# Minibinder mutations against a DUF4276 family protein

The target is a DUF4276 family protein from Cytophagales: MSIISYGILCEDKAHKNFIEHYLTQCHPGIFQENEQFGWRIKATNAKEVEDTLPDATRQGFIKYGLSVLFVGRDADATDHKRIDELKAKLTSLCQAHDKVILMVPVQCIEHWLLYLQWHRDYPTSTKNEPLEHIMRNEAKLKIYGGKLKVEKQLEKANELLVNVDIDWLLQRSESFKHFHNQVKYFLAHHQPKHKTSHGLTTVAGFIIYRSISSA

The starting binder: MSLKERLKRSLIRRLMRLAKKEIREGAGSLSEEEERERASLEARLLMLDPDAFEEYIRAVGEEARRVAQ

The two are predicted to dock like this:
Amino acid sequence: MSIISYGILCEDKAHKNFIEHYLTQCHPGIFQENEQFGWRIKATNAKEVEDTLPDATRQGFIKYGLSVLFVGRDADATDHKRIDELKAKLTSLCQAHDKVILMVPVQCIEHWLLYLQWHRDYPTSTKNEPLEHIMRNEAKLKIYGGKLKVEKQLEKANELLVNVDIDWLLQRSESFKHFHNQVKYFLAHHQPKHKTSHGLTTVAGFIIYRSISSA
Amino acid sequence: MSLKERLKRSLIRRLMRLAKKEIREGAGSLSEEEERERASLEARLLMLDPDAFEEYIRAVGEEARRVAQ
């Protein structure tokens, strides 16, 4: 299996760390960050992600030879129409490049961390309450406990990322499911194609996607 | 109409054209170029709108069943 060279364009280090932990945990030994891309093409907030995305897409694949570009941008909304408009905007900004993967946490990455924190703190709980309605500032307060320097925030976030229960998060977060399914679809097409024994109306993409999307 | 709807319609139209061709002509009927195009269009649709992607998969299955009759 050849190494997959990747780049990240995202709002902050919390998004970057999530992607890195996810790839290392779920796909160990497969992904390698292109450090030259990471040094040269950066964003520090949602506006910069959007402003940089067209150029990051072009340079990432042409100049830096990326196999895949991860784009992290919080939805900052719970309204489905606004989330849909953001995804369409990001898709347009990357020229619908088929090697771009969007990570758009709803409302923000801290909501995914809240689900992980709940699992850690209440491992036997069967409650499945949506956490996306918690206001963004409240979510950040619950994760970080107050105003902290960035390094301390990242330490707290990274503690939650140790040995992440992917199935737990998939069952609770549609925005994580969207990110996860894009990664699985990319990997299915990055490997040799599979044929079904029955063949009709099927290509490797359909079969793989249906099997990874569950049920 | 909206940016999302324009992108979605374009992707689905091209995907269904390829799906119908394969359904009527049989597995393996798509060229390597057409297979690459389908994979690209599917990835783009999934990125844009995962619910639309699921609807597309369902529509392909319905077309296959209709043609098999």

All structures and effects on binding here are computed predictions, not measurements.

## Round 1: L to F at position 46

Q: What does an aromatic ring do here in the binder's second helix?

A: Predicted binding is sharply reduced. L46 rests against target N181, Q182 and Y185, and its backbone hydrogen-bonds to H178. The variant cannot be placed reliably, perhaps because the ring is too bulky.

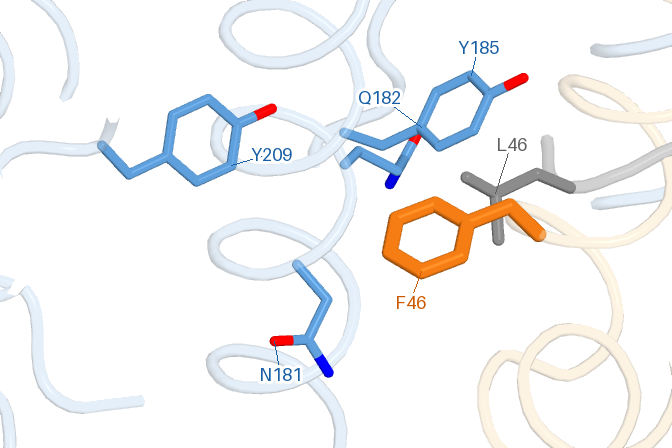
L to F at position 46, with the old side chain gray, the new one orange, and target N181, Q182 and Y185 blue. These views use one predicted model apiece and draw its polar contacts as dashes; the description keeps to bonds found in a majority of the models.

## Round 2: R to F at position 38

Q: How does phenylalanine fare earlier in that helix?

A: The variant is predicted to bind far worse. No dependable pose emerges, yet R38 has no consistent target partner, so the contacts leave this unexplained.

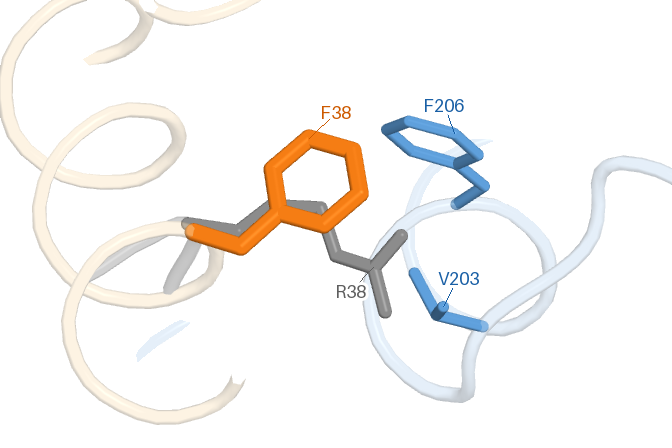
R to F at position 38, overlaid on the earlier pose near target V203 and F206.

## Round 3: L to Q at position 3

Q: What if this first-helix leucine becomes polar?

A: Predicted binding is greatly reduced. L3 only grazes target A88 and S92, but with glutamine the binder's placement becomes uncertain. Even this light hydrophobic contact may matter.

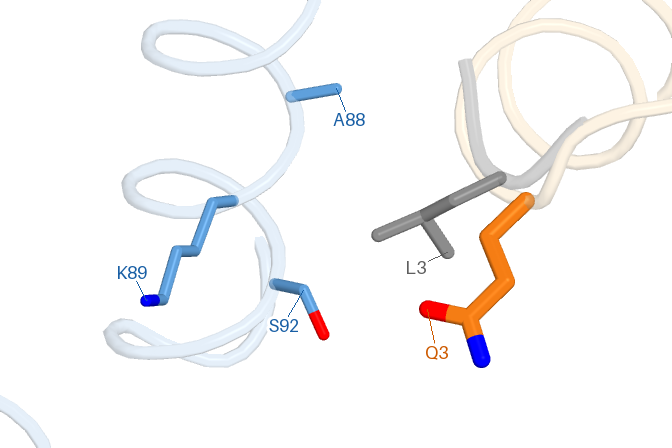
L to Q at position 3, overlaid on the earlier pose near target A88, K89 and S92.

## Round 4: E to V at position 42

Q: Does valine suit this second-helix site?

A: The design is predicted to bind much more weakly. E42 lies against target Y185 and hydrogen-bonds to it. Valine's side chain cannot make that bond, which may be why no convincing pose remains.

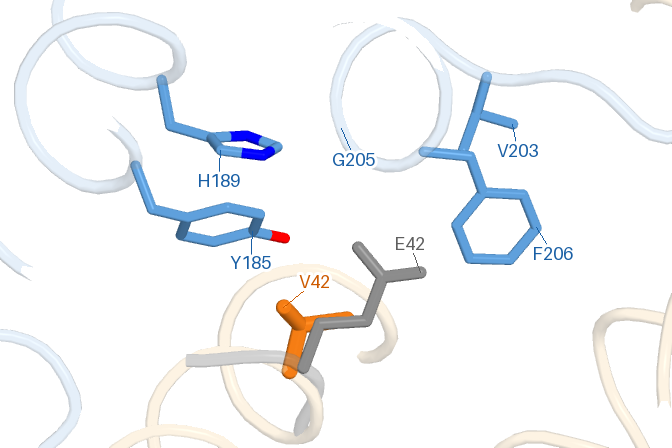
E to V at position 42, overlaid on the earlier pose near target Y185 and H189.

## Round 5: L to V at position 48

Q: What comes of a shorter hydrophobic side chain here?

A: Predicted binding is strongly reduced. Both residues touch target A88 and T91, so the contacts offer no explanation. Valine may fill the space less well or destabilize the helix.

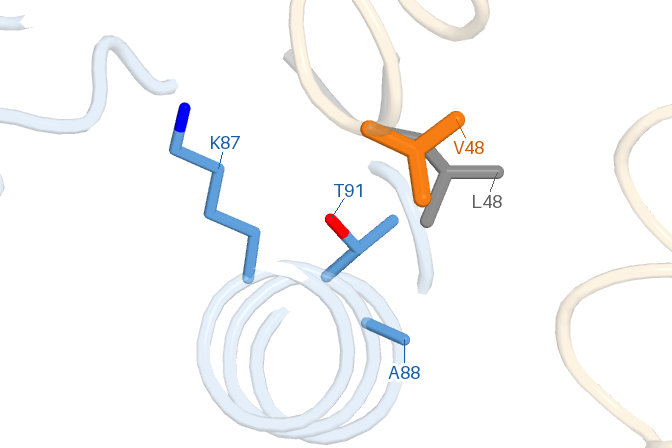
L to V at position 48, beside target K87, A88 and T91.

## Round 6: E to M at position 42

Q: Can long, flexible methionine stand in for glutamate?

A: This variant is predicted to bind far worse, and has no reliable pose. Methionine suits helices better than valine, so their shared outcome points toward glutamate's hydrogen bond with target Y185, or its charge.

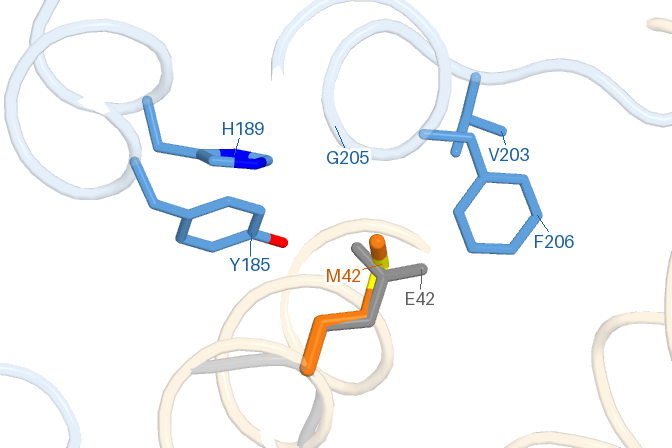
E to M at position 42, overlaid on the earlier pose near target Y185 and H189.

## Round 7: D to G at position 49

Q: What does glycine do in the loop before the third helix?

A: Predicted binding is improved, and this design replaces the start as the incumbent. D49 has no stable partner, while G49 brushes target H178. The binder shifts: its L7 takes over from K4 against target A88, and its D51 approaches the like-charged target D84. Glycine's flexibility may allow this repositioning.

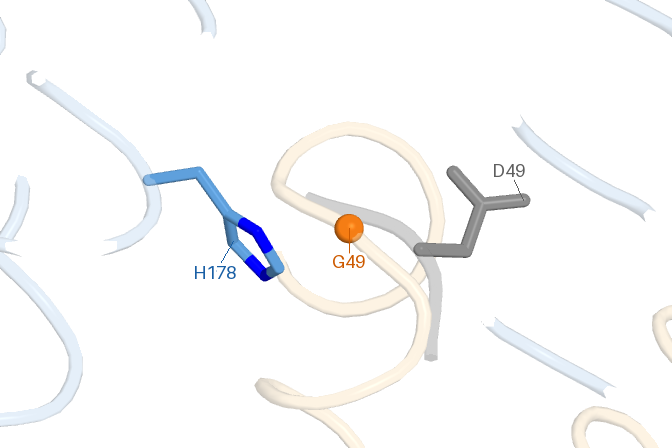
D to G at position 49, beside target H178.

## Round 8: E to M at position 22, D to R at position 51

Q: What follows from replacing these acidic residues together?

A: The design is predicted to bind more tightly and becomes the incumbent. E22 leans on target L200, whereas M22 skims G199. R51 meets target H80 and forms salt bridges with D84 and E174, replacing a like-charge pairing.

The pose shifts again, bringing binder L3 onto target S92 and binder K4 back to A88, while binder A43 leaves target D98. This round alone cannot credit either mutation.

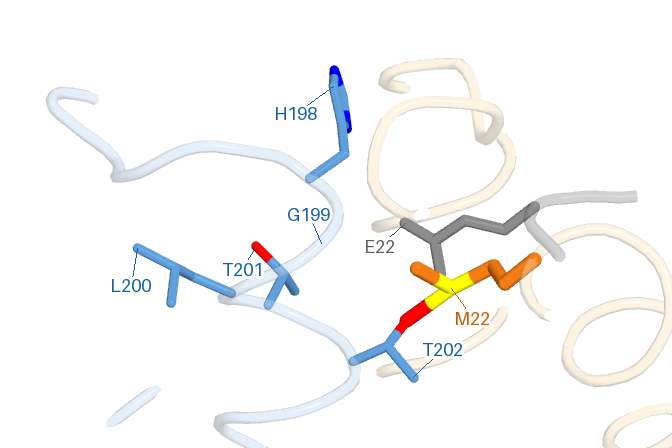
E to M at position 22, near target G199 and L200.

## Round 9: M to Y at position 47

Q: How does tyrosine compare with this second-helix methionine?

A: Predicted binding is severely reduced. M47 nestles against target T91, V100 and L102. The variant has no trustworthy pose, suggesting that this largely hydrophobic patch cannot accommodate a rigid ring with a polar tip.

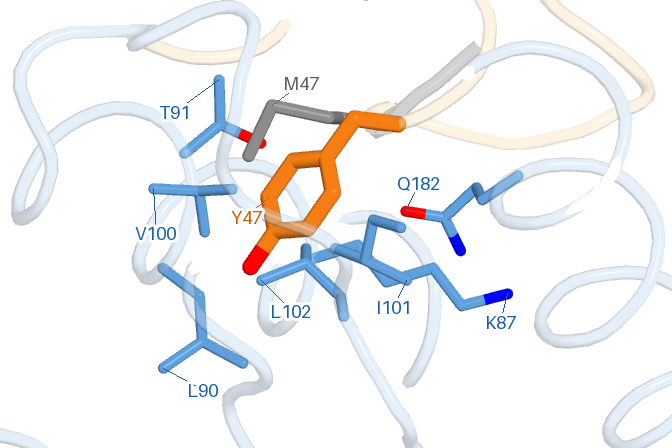
M to Y at position 47, overlaid on the earlier pose near target T91, V100 and L102.

## Round 10: M to L at position 22, G to S at position 28

Q: What do these helix and loop mutations do together?

A: Predicted binding is essentially unchanged, so neither is kept. L22 trades methionine's glancing contact with target G199 for packing against T201 and T202. S28 grazes T201, where glycine has no steady contact.

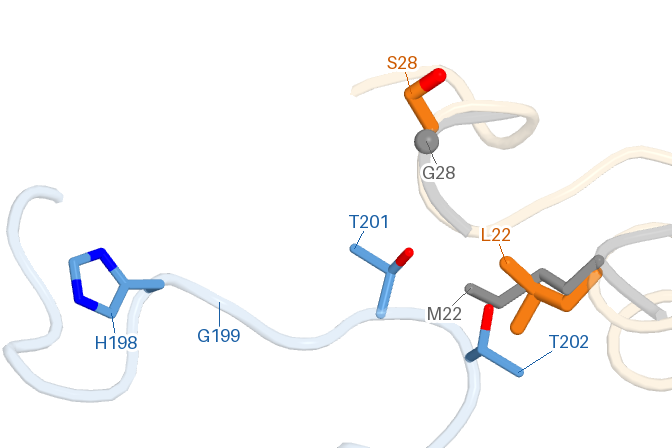
M to L at position 22 and G to S at position 28, near target G199, T201 and T202.

## Round 11: M to L at position 47

Q: Can leucine take methionine's place?

A: The variant is predicted to bind about as well, and M47 stays. Leucine retains target T91, V100 and L102 and adds A96, so this patch seems to accept either nonaromatic hydrophobic residue. Binder R51 gains a hydrogen bond to target H80, and binder I57 reaches target Y209, without evident benefit.

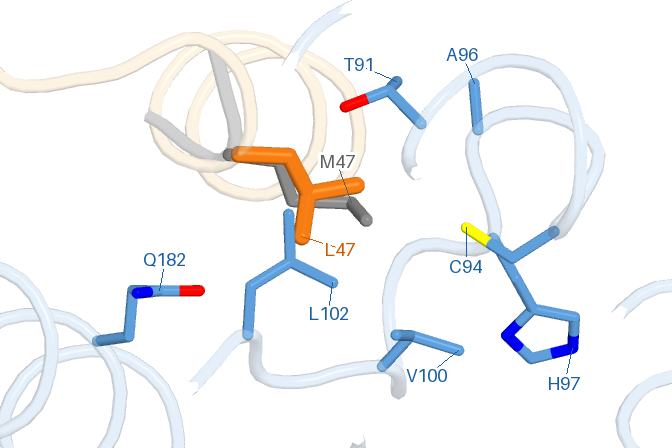
M to L at position 47, among target T91, A96, V100 and L102.

## Round 12: L to N at position 7, A to T at position 27

Q: What if both sites become more polar?

A: Predicted binding is heavily reduced, and the pose becomes uncertain. L7 lightly touches target A88 and T91, as A27 does H198 and G199. Lost hydrophobic contact or a disturbed fold could be responsible, but the mutations cannot be separated.

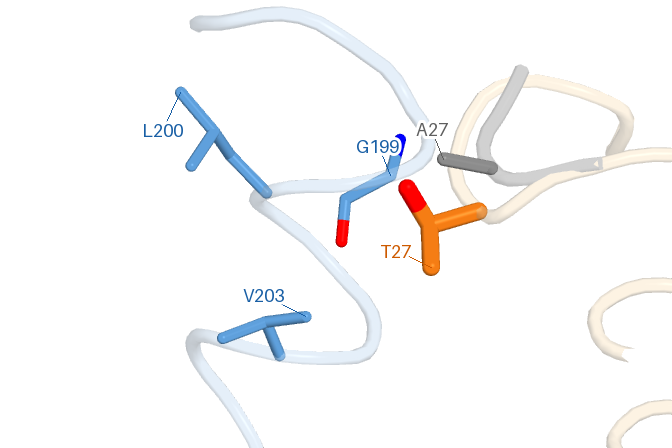
A to T at position 27, overlaid on the earlier pose near target G199, L200 and V203.

## Round 13: E to L at position 35

Q: Does leucine suit the early part of the second helix?

A: The design is predicted to bind far more weakly, with no reliable placement. E35 merely brushes target T201, too faint a contact to explain the loss.

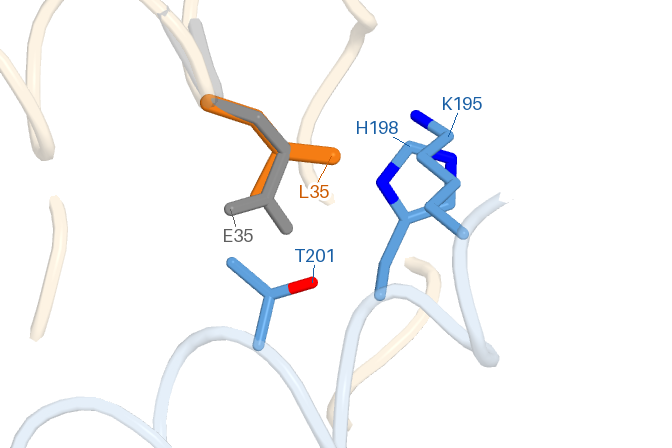
E to L at position 35, overlaid on the earlier pose near target K195, H198 and T201.

## Round 14: R to D at position 51

Q: What happens when aspartate returns while M22 remains?

A: Predicted binding is roughly unchanged, and the incumbent keeps R51. Aspartate gives up the packing with target H80 and the salt bridges to D84 and E174. Binder L3 and K4 also lose their packing against target S92 and A88. Since this costs so little, round 8's gain probably owes more to position 22.

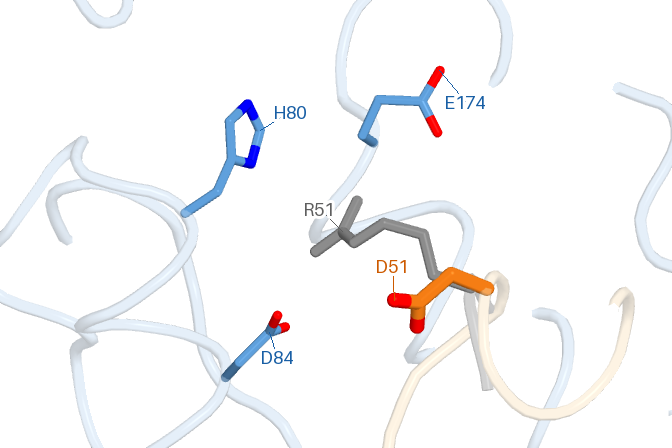
R to D at position 51, beside target H80, D84 and E174.

## Round 15: S to F at position 31

Q: What does a large aromatic residue do in this loop?

A: Predicted binding is about the same, so S31 stays. Neither side chain engages the target consistently, which likely explains the tolerance.

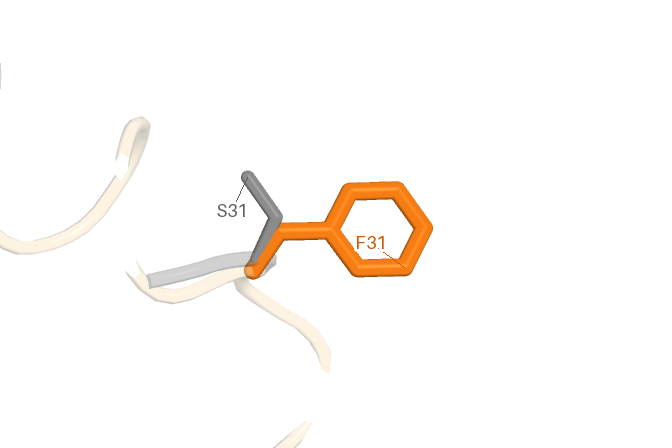
S to F at position 31, with no target residue near enough to draw.

## Round 16: K to Y at position 4

Q: How does tyrosine fare in the first helix?

A: The variant is predicted to bind better and becomes the incumbent. Y4 keeps lysine's contacts with target D84 and A88, and adds packing and a backbone hydrogen bond with E85. Binder L7 settles against target T91, while binder L3 loses its packing against S92. The broad ring may seat this helix more snugly.

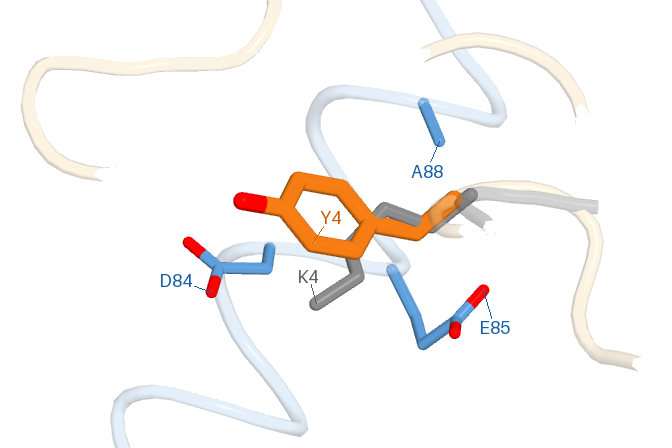
K to Y at position 4, beside target D84, E85 and A88.

## The resulting design

The best design carries Y4, M22, G49 and R51, and is predicted to bind far better than the start: MSLYERLKRSLIRRLMRLAKKMIREGAGSLSEEEERERASLEARLLMLGPRAFEEYIRAVGEEARRVAQ

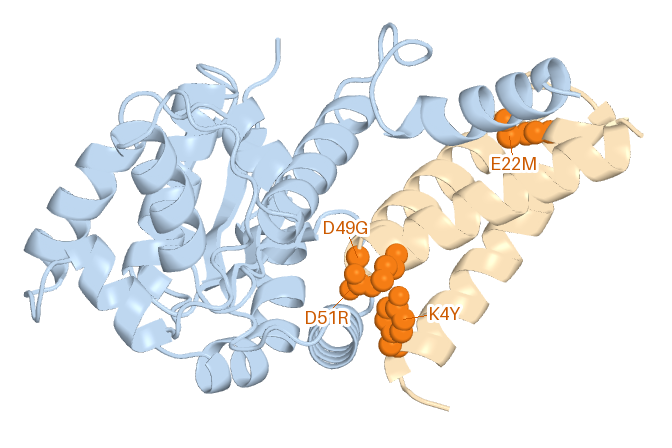
The final complex, with the target pale blue, the binder pale orange, and side chains that differ from the start as orange spheres.

## What this target wants

The predictions favor an interface built around the binder's second helix. They prefer glutamate at 42 to hydrogen-bond with target Y185, leucine at 46 against Q182 and Y185, methionine or leucine at 47 against T91, V100 and L102, and leucine at 48 against A88 and T91.

In the first helix, they favor tyrosine at 4 against target D84, E85 and A88, flanked by leucine at 3 and possibly at 7. Glycine is preferred at binder position 49, and probably a hydrophobic residue over glutamate at 22. The salt bridges from R51 appear dispensable.

The predictions argue against phenylalanine at 46, tyrosine at 47, valine at 48, glutamine at 3, and valine or methionine at 42. They also favor keeping binder E35 and R38 over the hydrophobic replacements tried, although neither makes much contact with the target.